User: The target is a DUF721 domain-containing protein from unclassified Candidatus Peregrinibacteria, possibly just one domain of it.

Target sequence: MAFDPIQNFFPAAAQNLGFSKTFTSIQICHGFQKILPKMISTPESILNISAKSYSEKTLTLAVSSPLWAQEVTMRKEGIIRQMNADFGDEVIKKLKIELT

Starting minibinder sequence: SSITKEKVEKLEKLVLKAIEKILKLGKEGKKKGDKEMVEEAKRQLRQLREQSKFHFGPLAEFLKKQGNLDVVKVVKRVMKTLEKRFEEVNEIIN

Modelled complex:
């Protein structure tokens, strides 16, 4: 190739600088925050559901009540599909829900 | 933990270096009359600019939630510095 591929610049740079896992976790968790109001239209969802952590293709969500756990559980497969579509890869295989 | 001012500044330097390579590509394309090379430089500049916004924004939000306000300041300064350079290079190659 005559030109450097630019599409993977930031993941490669984060790896080069030694913070690839933290960088990926930040991007996945932020991506969830972006789709949350689209998946659960109730405005209070953003106060009661948050991305807690991401590791090894598992996104962990913190929910404030069993009601919100049920809302997430009902949409689990849709959330996974939307996240993977947004990132263009199977970045999430599992969604874990923690009651806080 | 592990997101430091130094790592953000090193990331800034890598992005600035990439911007300069894109500028060199665009200038060479114009010198040679190579329209495909100029268009590739424009495409790469747009992509890097979009990636920069996509990645630095969430980093700033994460650091803010962690209370690392000194590092948030660095990220915001870096975002402004990079945006200025993106605009300058865009004017040169467009």
């Amino acid at each position: 190739m005559a030109f450097d591929p630019i599409q993977n610049f930031f993941p490669a740079a984060a790896q080069n600088l030694g913070f690839s896992k933290t960088f990926t976790s930040i991007q996945i968790c932020h991506g969830f925050q972006k789709i949350l109001p689209k998946m659960i239209s109730t405005p209070e969802s953003i106060l009661n559901i948050s991305a807690k952590s991401y590791s090894e293709k598992t996104l962990t969500l913190a929910v404030s009540s069993p009601l919100w756990a049920q809302e997430v559980t009902m949409r689990k497969e849709g959330i996974i599909r939307q996240m993977n579509a947004d990132f263009g890869d199977e970045v999430i295989k599992k969604l874990k829900i923690e009651l806080t | 933990s592990s997101i430091t001012k130094e790592k953000v500044e090193k990331l800034e330097k890598l992005v600035l270096k990439a911007i300069e390579k894109i500028l060199k590509l665009g200038k060479e394309g114009k010198k040679k009359g190579d329209k495909e090379m100029v268009e590739e430089a424009k495409r790469q500049l747009r992509q890097l600019r979009e990636q920069s916004k996509f990645h630095f924004g969430p980093l700033a939000e994460f650091l803010k939630k962690q209370g690392n306000l000194d590092v948030v300041k660095v990220v915001k300064r870096v975002m402004k510095t990079l945006e200025k350079r993106f605009e300058e290079v865009n004017e040169i190659i467009n």

What is the site like?

Advisor: It is largely helical and hydrophobic. The binder's first two helices cover target Ile6, Phe9, Phe10, Leu17, Phe19, Phe23 and Ile26. Every binding verdict comes from a predicted interface, and the structures too are computed, not measured.

User: Is it correct that K7L+L25M+Q51F outperforms the starting design in predicted binding?

Advisor: Incorrect; it underperforms badly, with no reliable pose, so the start remains the working design. Binder Gln51 normally hydrogen-bonds to the backbone of target Ile6 and Gln7. Phenylalanine cannot, and may crowd that spot, though the other substitutions could share the blame.

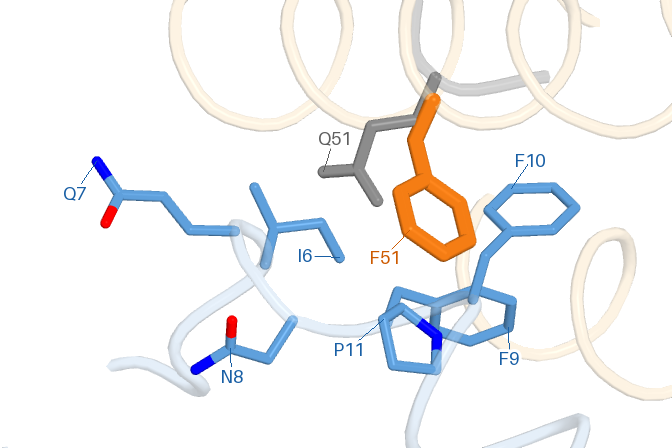
Q51F laid onto the earlier pose near target Ile6, Gln7 and Phe10, with the old side chain gray, the new one orange and target residues blue. In every panel, a dashed line is a polar contact in that particular model; only those that persist from model to model count as bonds in the text.

User: Good or bad for predicted binding: L16Q+H55W+M79L?

Advisor: Neither, so it is not adopted. Binder Trp55 keeps histidine's contacts with target Phe10, Phe23 and Gln27 and adds Pro11, but loses the side-chain hydrogen bond to Gln27. These changes may cancel out. The other two positions make no lasting target contact.

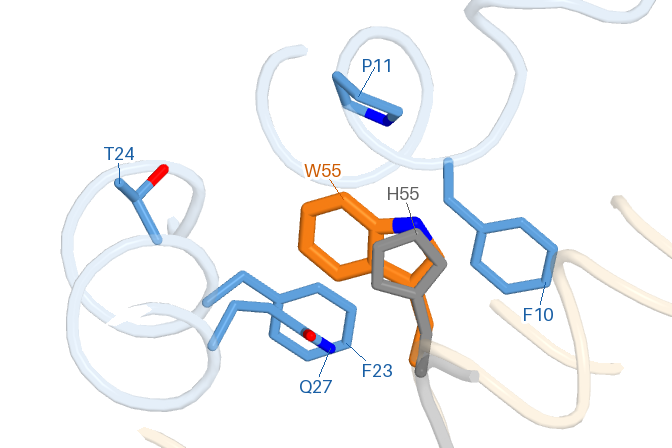
H55W beside target Phe10, Pro11, Phe23 and Gln27.

User: True or false: L14I+Q47L+Q51Y would boost predicted affinity.

Advisor: False; it falls sharply, and no dependable pose emerges. The substitutions disturb binder Leu14, against target Ala13 and Leu17, and both glutamines beside target Ile6 and Gln7. A second failure with a ring at position 51 suggests limited room, without proving it.

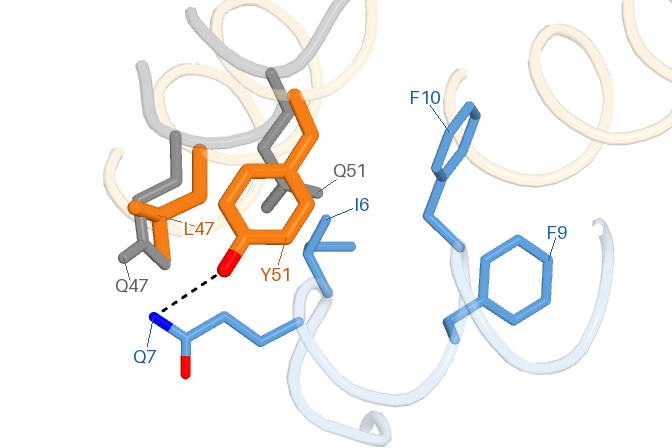
Q47L+Q51Y near target Ile6, Gln7 and Phe10.

User: Up, down or flat: modelled binding after H55F?

Advisor: Up, and this becomes the working design. Binder Phe55 gives up histidine's hydrogen bond to target Gln27 and nestles among target Phe10, Phe19 and Phe23. The gain belongs to this one substitution, probably because a nonpolar ring suits that aromatic cluster better.

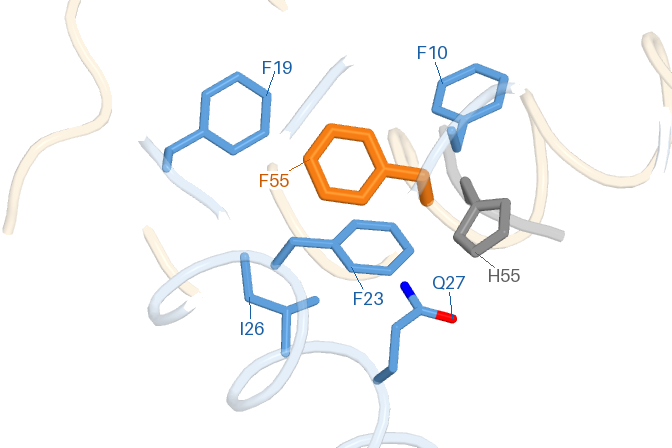
H55F among target Phe10, Phe19, Phe23 and Gln27.

User: Is predicted binding lower or higher after F54L+F56I+F62A?

Advisor: Lower, so the candidate is dropped. Binder Ile56 still meets target Phe10, and Ala62 still meets target Ile26, but removing three rings plausibly thins the packing. Binder Phe55 also loses target Phe19, while picking up Pro11 and Gln27.

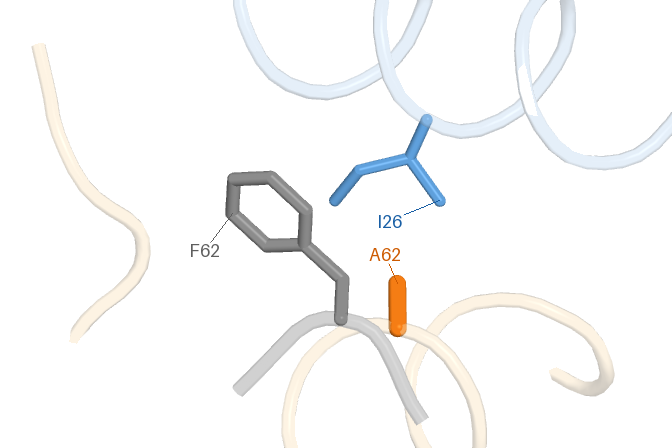
F62A next to target Ile26.

User: Would Q51L outperform the working design in the predictions?

Advisor: No; it is on par and is not kept. Binder Leu51 trades a hydrogen bond to the target's Ile6 backbone for packing against Ile6 and Gln7, while retaining Phe10. Binder Arg43 loses its salt bridge to target Asp4. Apparently neither polar link is indispensable.

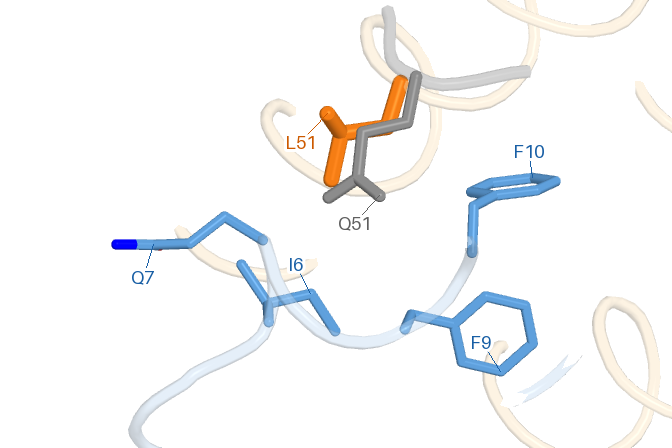
Q51L beside target Ile6, Gln7 and Phe10.

User: Is A18I+Q47F+F56L good or bad for computed binding?

Advisor: Bad, and it is set aside. Binder Ile18 stays on target Phe9, and Phe47 adds target Gln7 to its Ile6 contact. However, binder Leu56 no longer holds target Phe10, and binder Gln51 loses its hydrogen bond. Those losses may outweigh the additions.

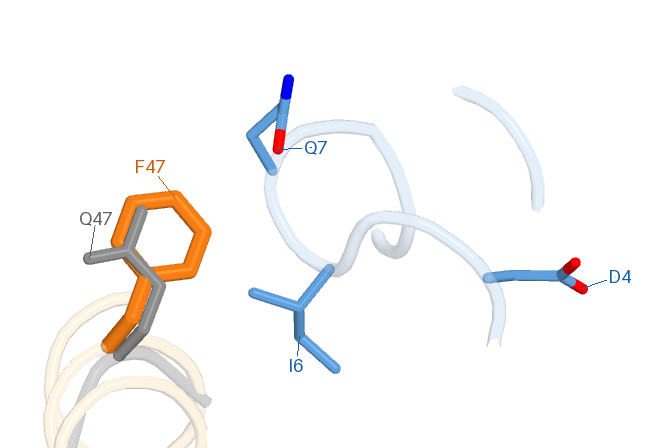
Q47F near target Asp4, Ile6 and Gln7.

User: True or false: S1M+F55Q+F62M raises expected affinity.

Advisor: False; it drops steeply, with no trustworthy pose. Binder Ser1 only grazes the target, whereas binder Phe62 rests on target Ile26 and Phe55 fills the aromatic cluster. Putting polar glutamine in that cluster is a likely cause, though it is not isolated.

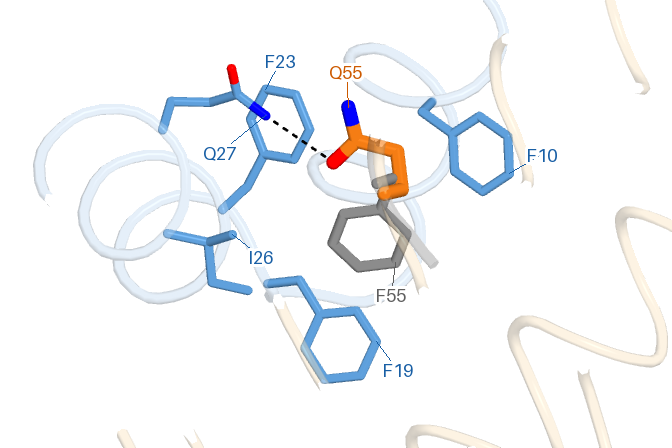
F55Q among target Phe10, Phe19 and Phe23.

User: Does predicted binding go up, down or stay flat after K7Q+P58E+F62L?

Advisor: Up by a wide margin, making this the working design. Where lysine only brushed the target, binder Gln7 hydrogen-bonds to the backbone of target Leu17 and Gly18 and lies against Phe19. Position 58 moves from target His30 to Ile26, and position 62 from target Ile26 to Ser25 and Cys29. Binder Ile3 and Gln66 gain hydrogen bonds to target Thr22 and the Lys52 backbone, respectively. Anchoring at both ends probably helps, but the three substitutions share the credit.

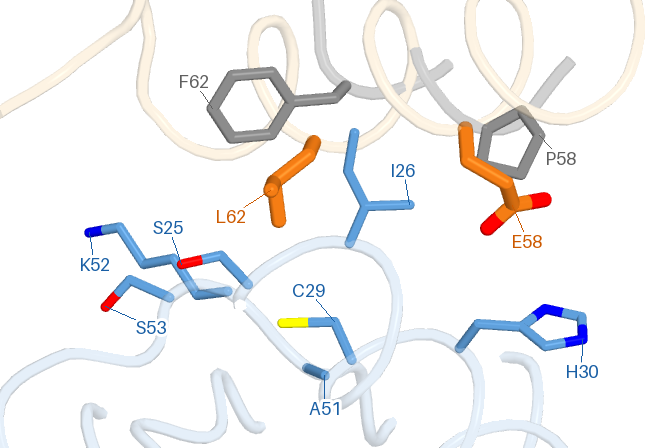
P58E+F62L near target Ser25, Ile26, Cys29 and His30.

User: Is modelled binding lower or higher with Q7L+R43N+Q44W?

Advisor: Much lower. Binder Leu7 still touches target Leu17 and Phe19 but cannot make glutamine's hydrogen bonds, and binder Asn43 loses the salt bridge to target Asp4. Binder Trp44 adds contacts with target Asp4 and Pro5, which apparently cannot compensate.

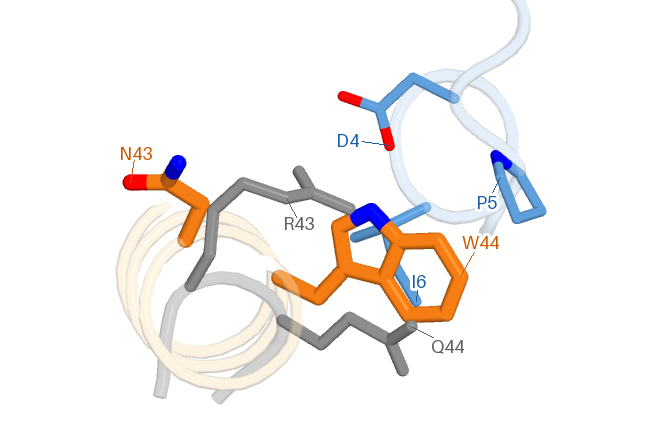
R43N+Q44W beside target Asp4, Pro5 and Ile6.

User: Is it correct that K65Y is predicted to beat the working design?

Advisor: Incorrect; it underperforms. Binder Lys65 hydrogen-bonds to the target's Ala51 backbone, while tyrosine instead lies against target Lys52 and Ser53 and bonds to Glu98. Binder Leu62 and Gln66 lose their contacts, suggesting that the ring unseats this end of the helix.

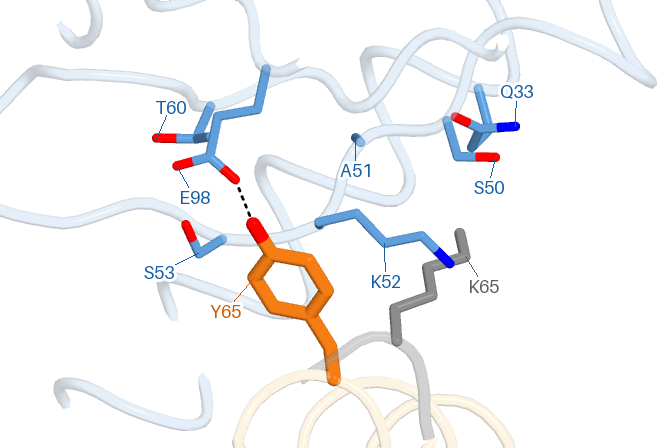
K65Y near target Ala51, Lys52, Ser53 and Glu98.

User: Good or bad in the predictions: I3N+R43K+F55W?

Advisor: Very bad. Binder Asn3 lets go of target Phe19 and Thr22, and binder Lys43 does not sustain the salt bridge. Binder Trp55 exchanges target Phe19 for Gln27. Tryptophan seemed tolerable in place of histidine, so its bulk may be only part of the trouble.

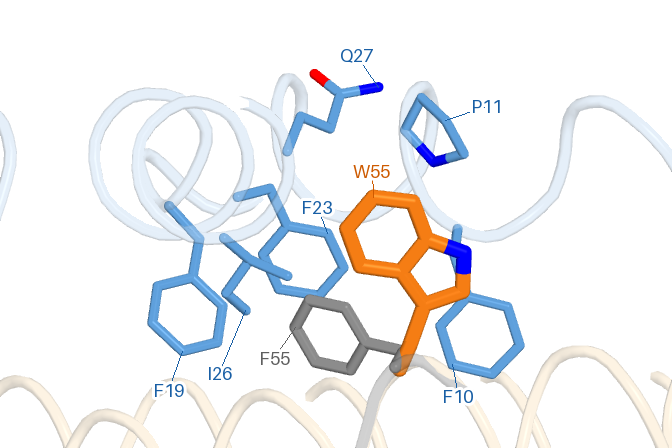
F55W among target Phe10, Phe19, Phe23 and Gln27.

User: True or false: Q7K+E58A+L62F increases computed affinity.

Advisor: False; it goes far down. Binder Lys7 loses the backbone hydrogen bonds, Ala58 touches target Phe23 as well as Ile26, and Phe62 leaves target Ser25 and Cys29 for Phe19 and Thr22. Restoring the original residues at 7 and 62 seems to undo the improved seating, though Ala58 may contribute.

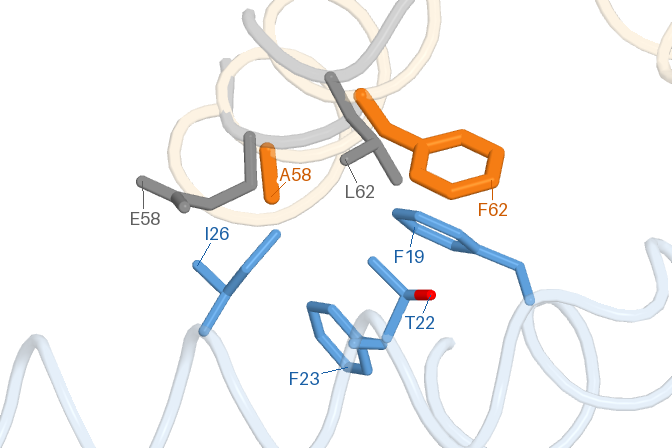
E58A+L62F near target Phe19, Thr22, Phe23 and Ile26, with the old binder laid onto the new pose.

User: Up, down or flat: expected binding after S52A+L62Q+Q66M?

Advisor: Far down, without a credible pose. Binder Ser52 normally touches target Phe10. Gln62 puts a polar group where leucine meets target Cys29, and Met66 cannot reproduce glutamine's bond to the target's Lys52 backbone. Any of these could matter.

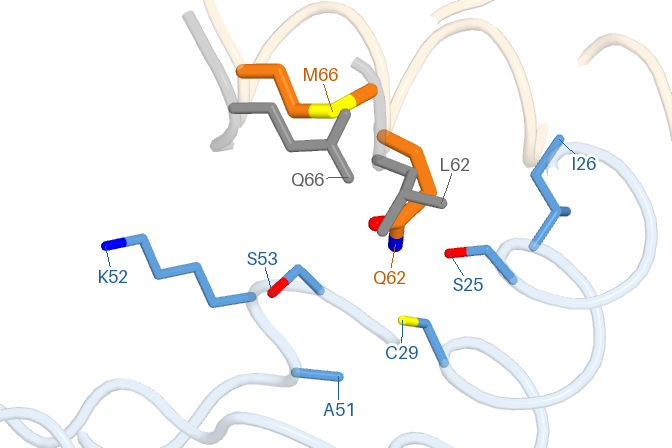
L62Q+Q66M near target Ser25, Cys29 and Lys52.

User: Lower or higher predicted binding after L11Y+L14Y+L62I?

Advisor: Far lower, and the pose is uncertain. Binder Leu11 and Leu14 both lie against target Leu17, with Leu11 also meeting Phe10 and Phe19. Two tyrosines may overfill that space, and isoleucine at 62 may fit less well than leucine.

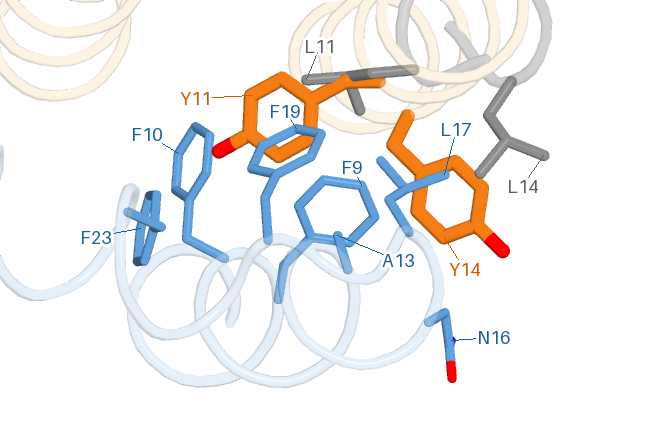
L11Y+L14Y near target Phe10, Leu17 and Phe19.

User: Is L11D+F54Y+L59V expected to outperform the working design?

Advisor: No; it underperforms greatly, in a different pose. Binder Asp11 leaves target Phe10 and Leu17 and hydrogen-bonds to Ser20, perhaps because a charge is costly in that hydrophobic patch. Binder Tyr54 gains target Ile26, which the shortened Val59 now hardly reaches.

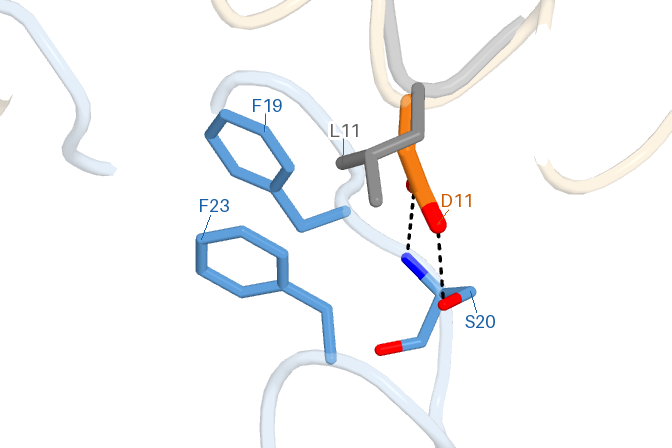
L11D near target Phe19, Ser20 and Phe23, with the old binder laid onto the new pose.

User: Good or bad for modelled binding: S1E+V15A+R43G?

Advisor: Very bad. Binder Glu1 only skims the target, Ala15 offers target Phe9 less surface than valine, and Gly43 loses the salt bridge. Binder Gln7 also slips off target Phe19. These changes hardly explain so large a drop; glycine may also destabilize the helix.

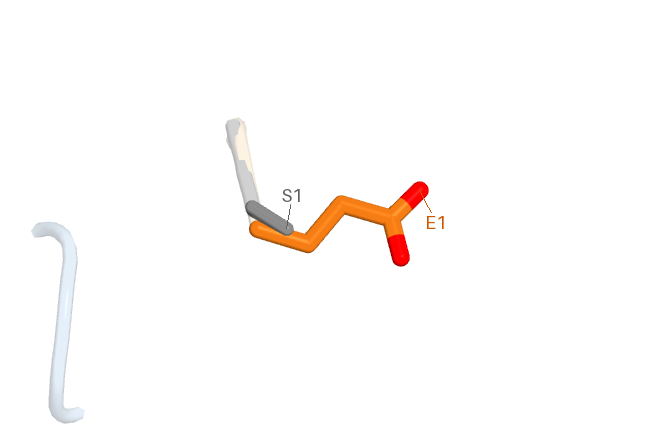
S1E, with no target residue close enough to be drawn.

User: True or false: V15I+F55Y+L59K improves predicted affinity.

Advisor: False; it plunges, with no convincing pose. Binder Ile15 adds bulk beside target Phe9, Tyr55 brings a hydroxyl to the aromatic cluster, and Lys59 puts a charge where leucine touches target Ile26. The polar additions are plausible causes.

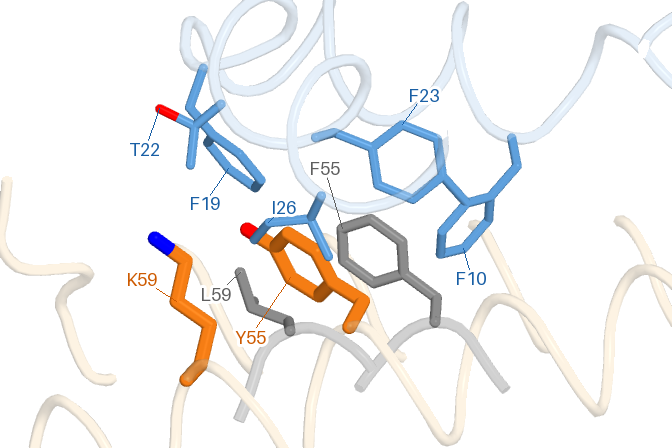
F55Y+L59K near target Phe10, Phe19, Phe23 and Ile26.

User: Up, down or flat: computed binding after E36K+Q51L+L63E?

Advisor: Up, and the candidate is adopted. Binder Leu51 again exchanges its hydrogen bond for packing, meeting target Ile6, Gln7 and Phe10. Binder Lys36 and Glu63 make no persistent target contact. Since Q51L alone was neutral in an earlier design, the contacts do not settle the source of the gain.

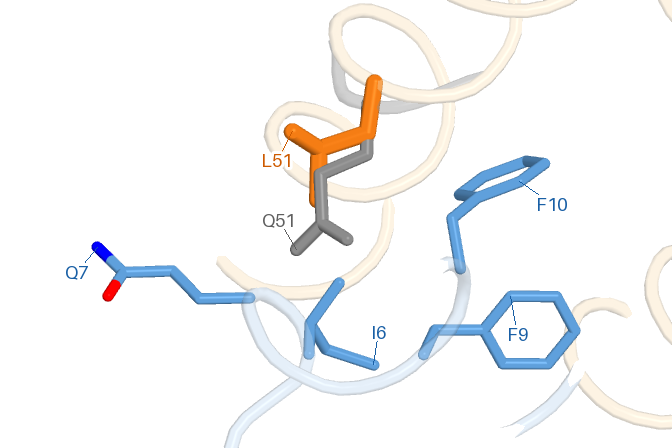
Q51L against target Ile6, Gln7 and Phe10.

User: Which design is best overall, and what does this target want?

Advisor: That last candidate, carrying K7Q+E36K+Q51L+H55F+P58E+F62L+L63E. It is predicted to bind far better than the start, with a confidently modelled interface.

Final sequence: SSITKEQVEKLEKLVLKAIEKILKLGKEGKKKGDKKMVEEAKRQLRQLRELSKFFFGELAELEKKQGNLDVVKVVKRVMKTLEKRFEEVNEIIN

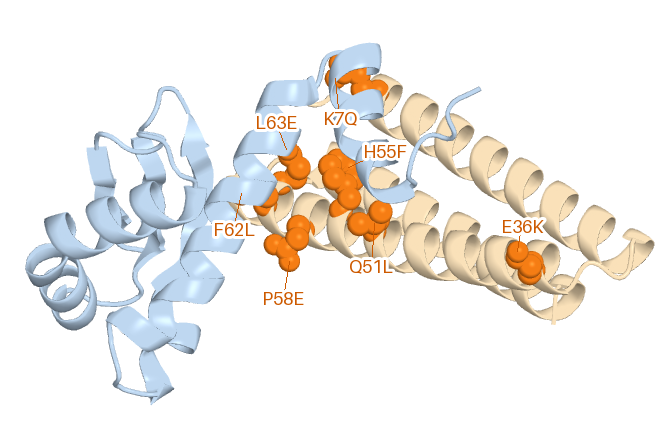
The final complex, with the target pale blue, the binder pale orange and side chains that differ from the start as orange spheres.

The predictions favor a closely fitted hydrophobic center. Binder Phe55 has the clearest support, among target Phe10, Phe19, Phe23 and Ile26. Around it, binder Leu11, Leu14, Val15, Leu48 and Phe56 cover target Phe9, Phe10 and Leu17, while binder Leu59 and Leu62 meet target Ile26. Binder position 51 accepts leucine or glutamine.

At the edges, the predictions favor hydrogen bonds to the target's backbone: binder Gln7 to Leu17 and Gly18, binder Lys65 to Ala51, and binder Gln66 to Lys52. Binder Ile3 holds target Phe19 and Thr22.

They argue against tyrosine at binder position 65 and, less certainly because those substitutions come in groups, against rings at 11, 14 or 51, polar side chains at 3, 11, 55, 59 or 62, and replacing Gln7.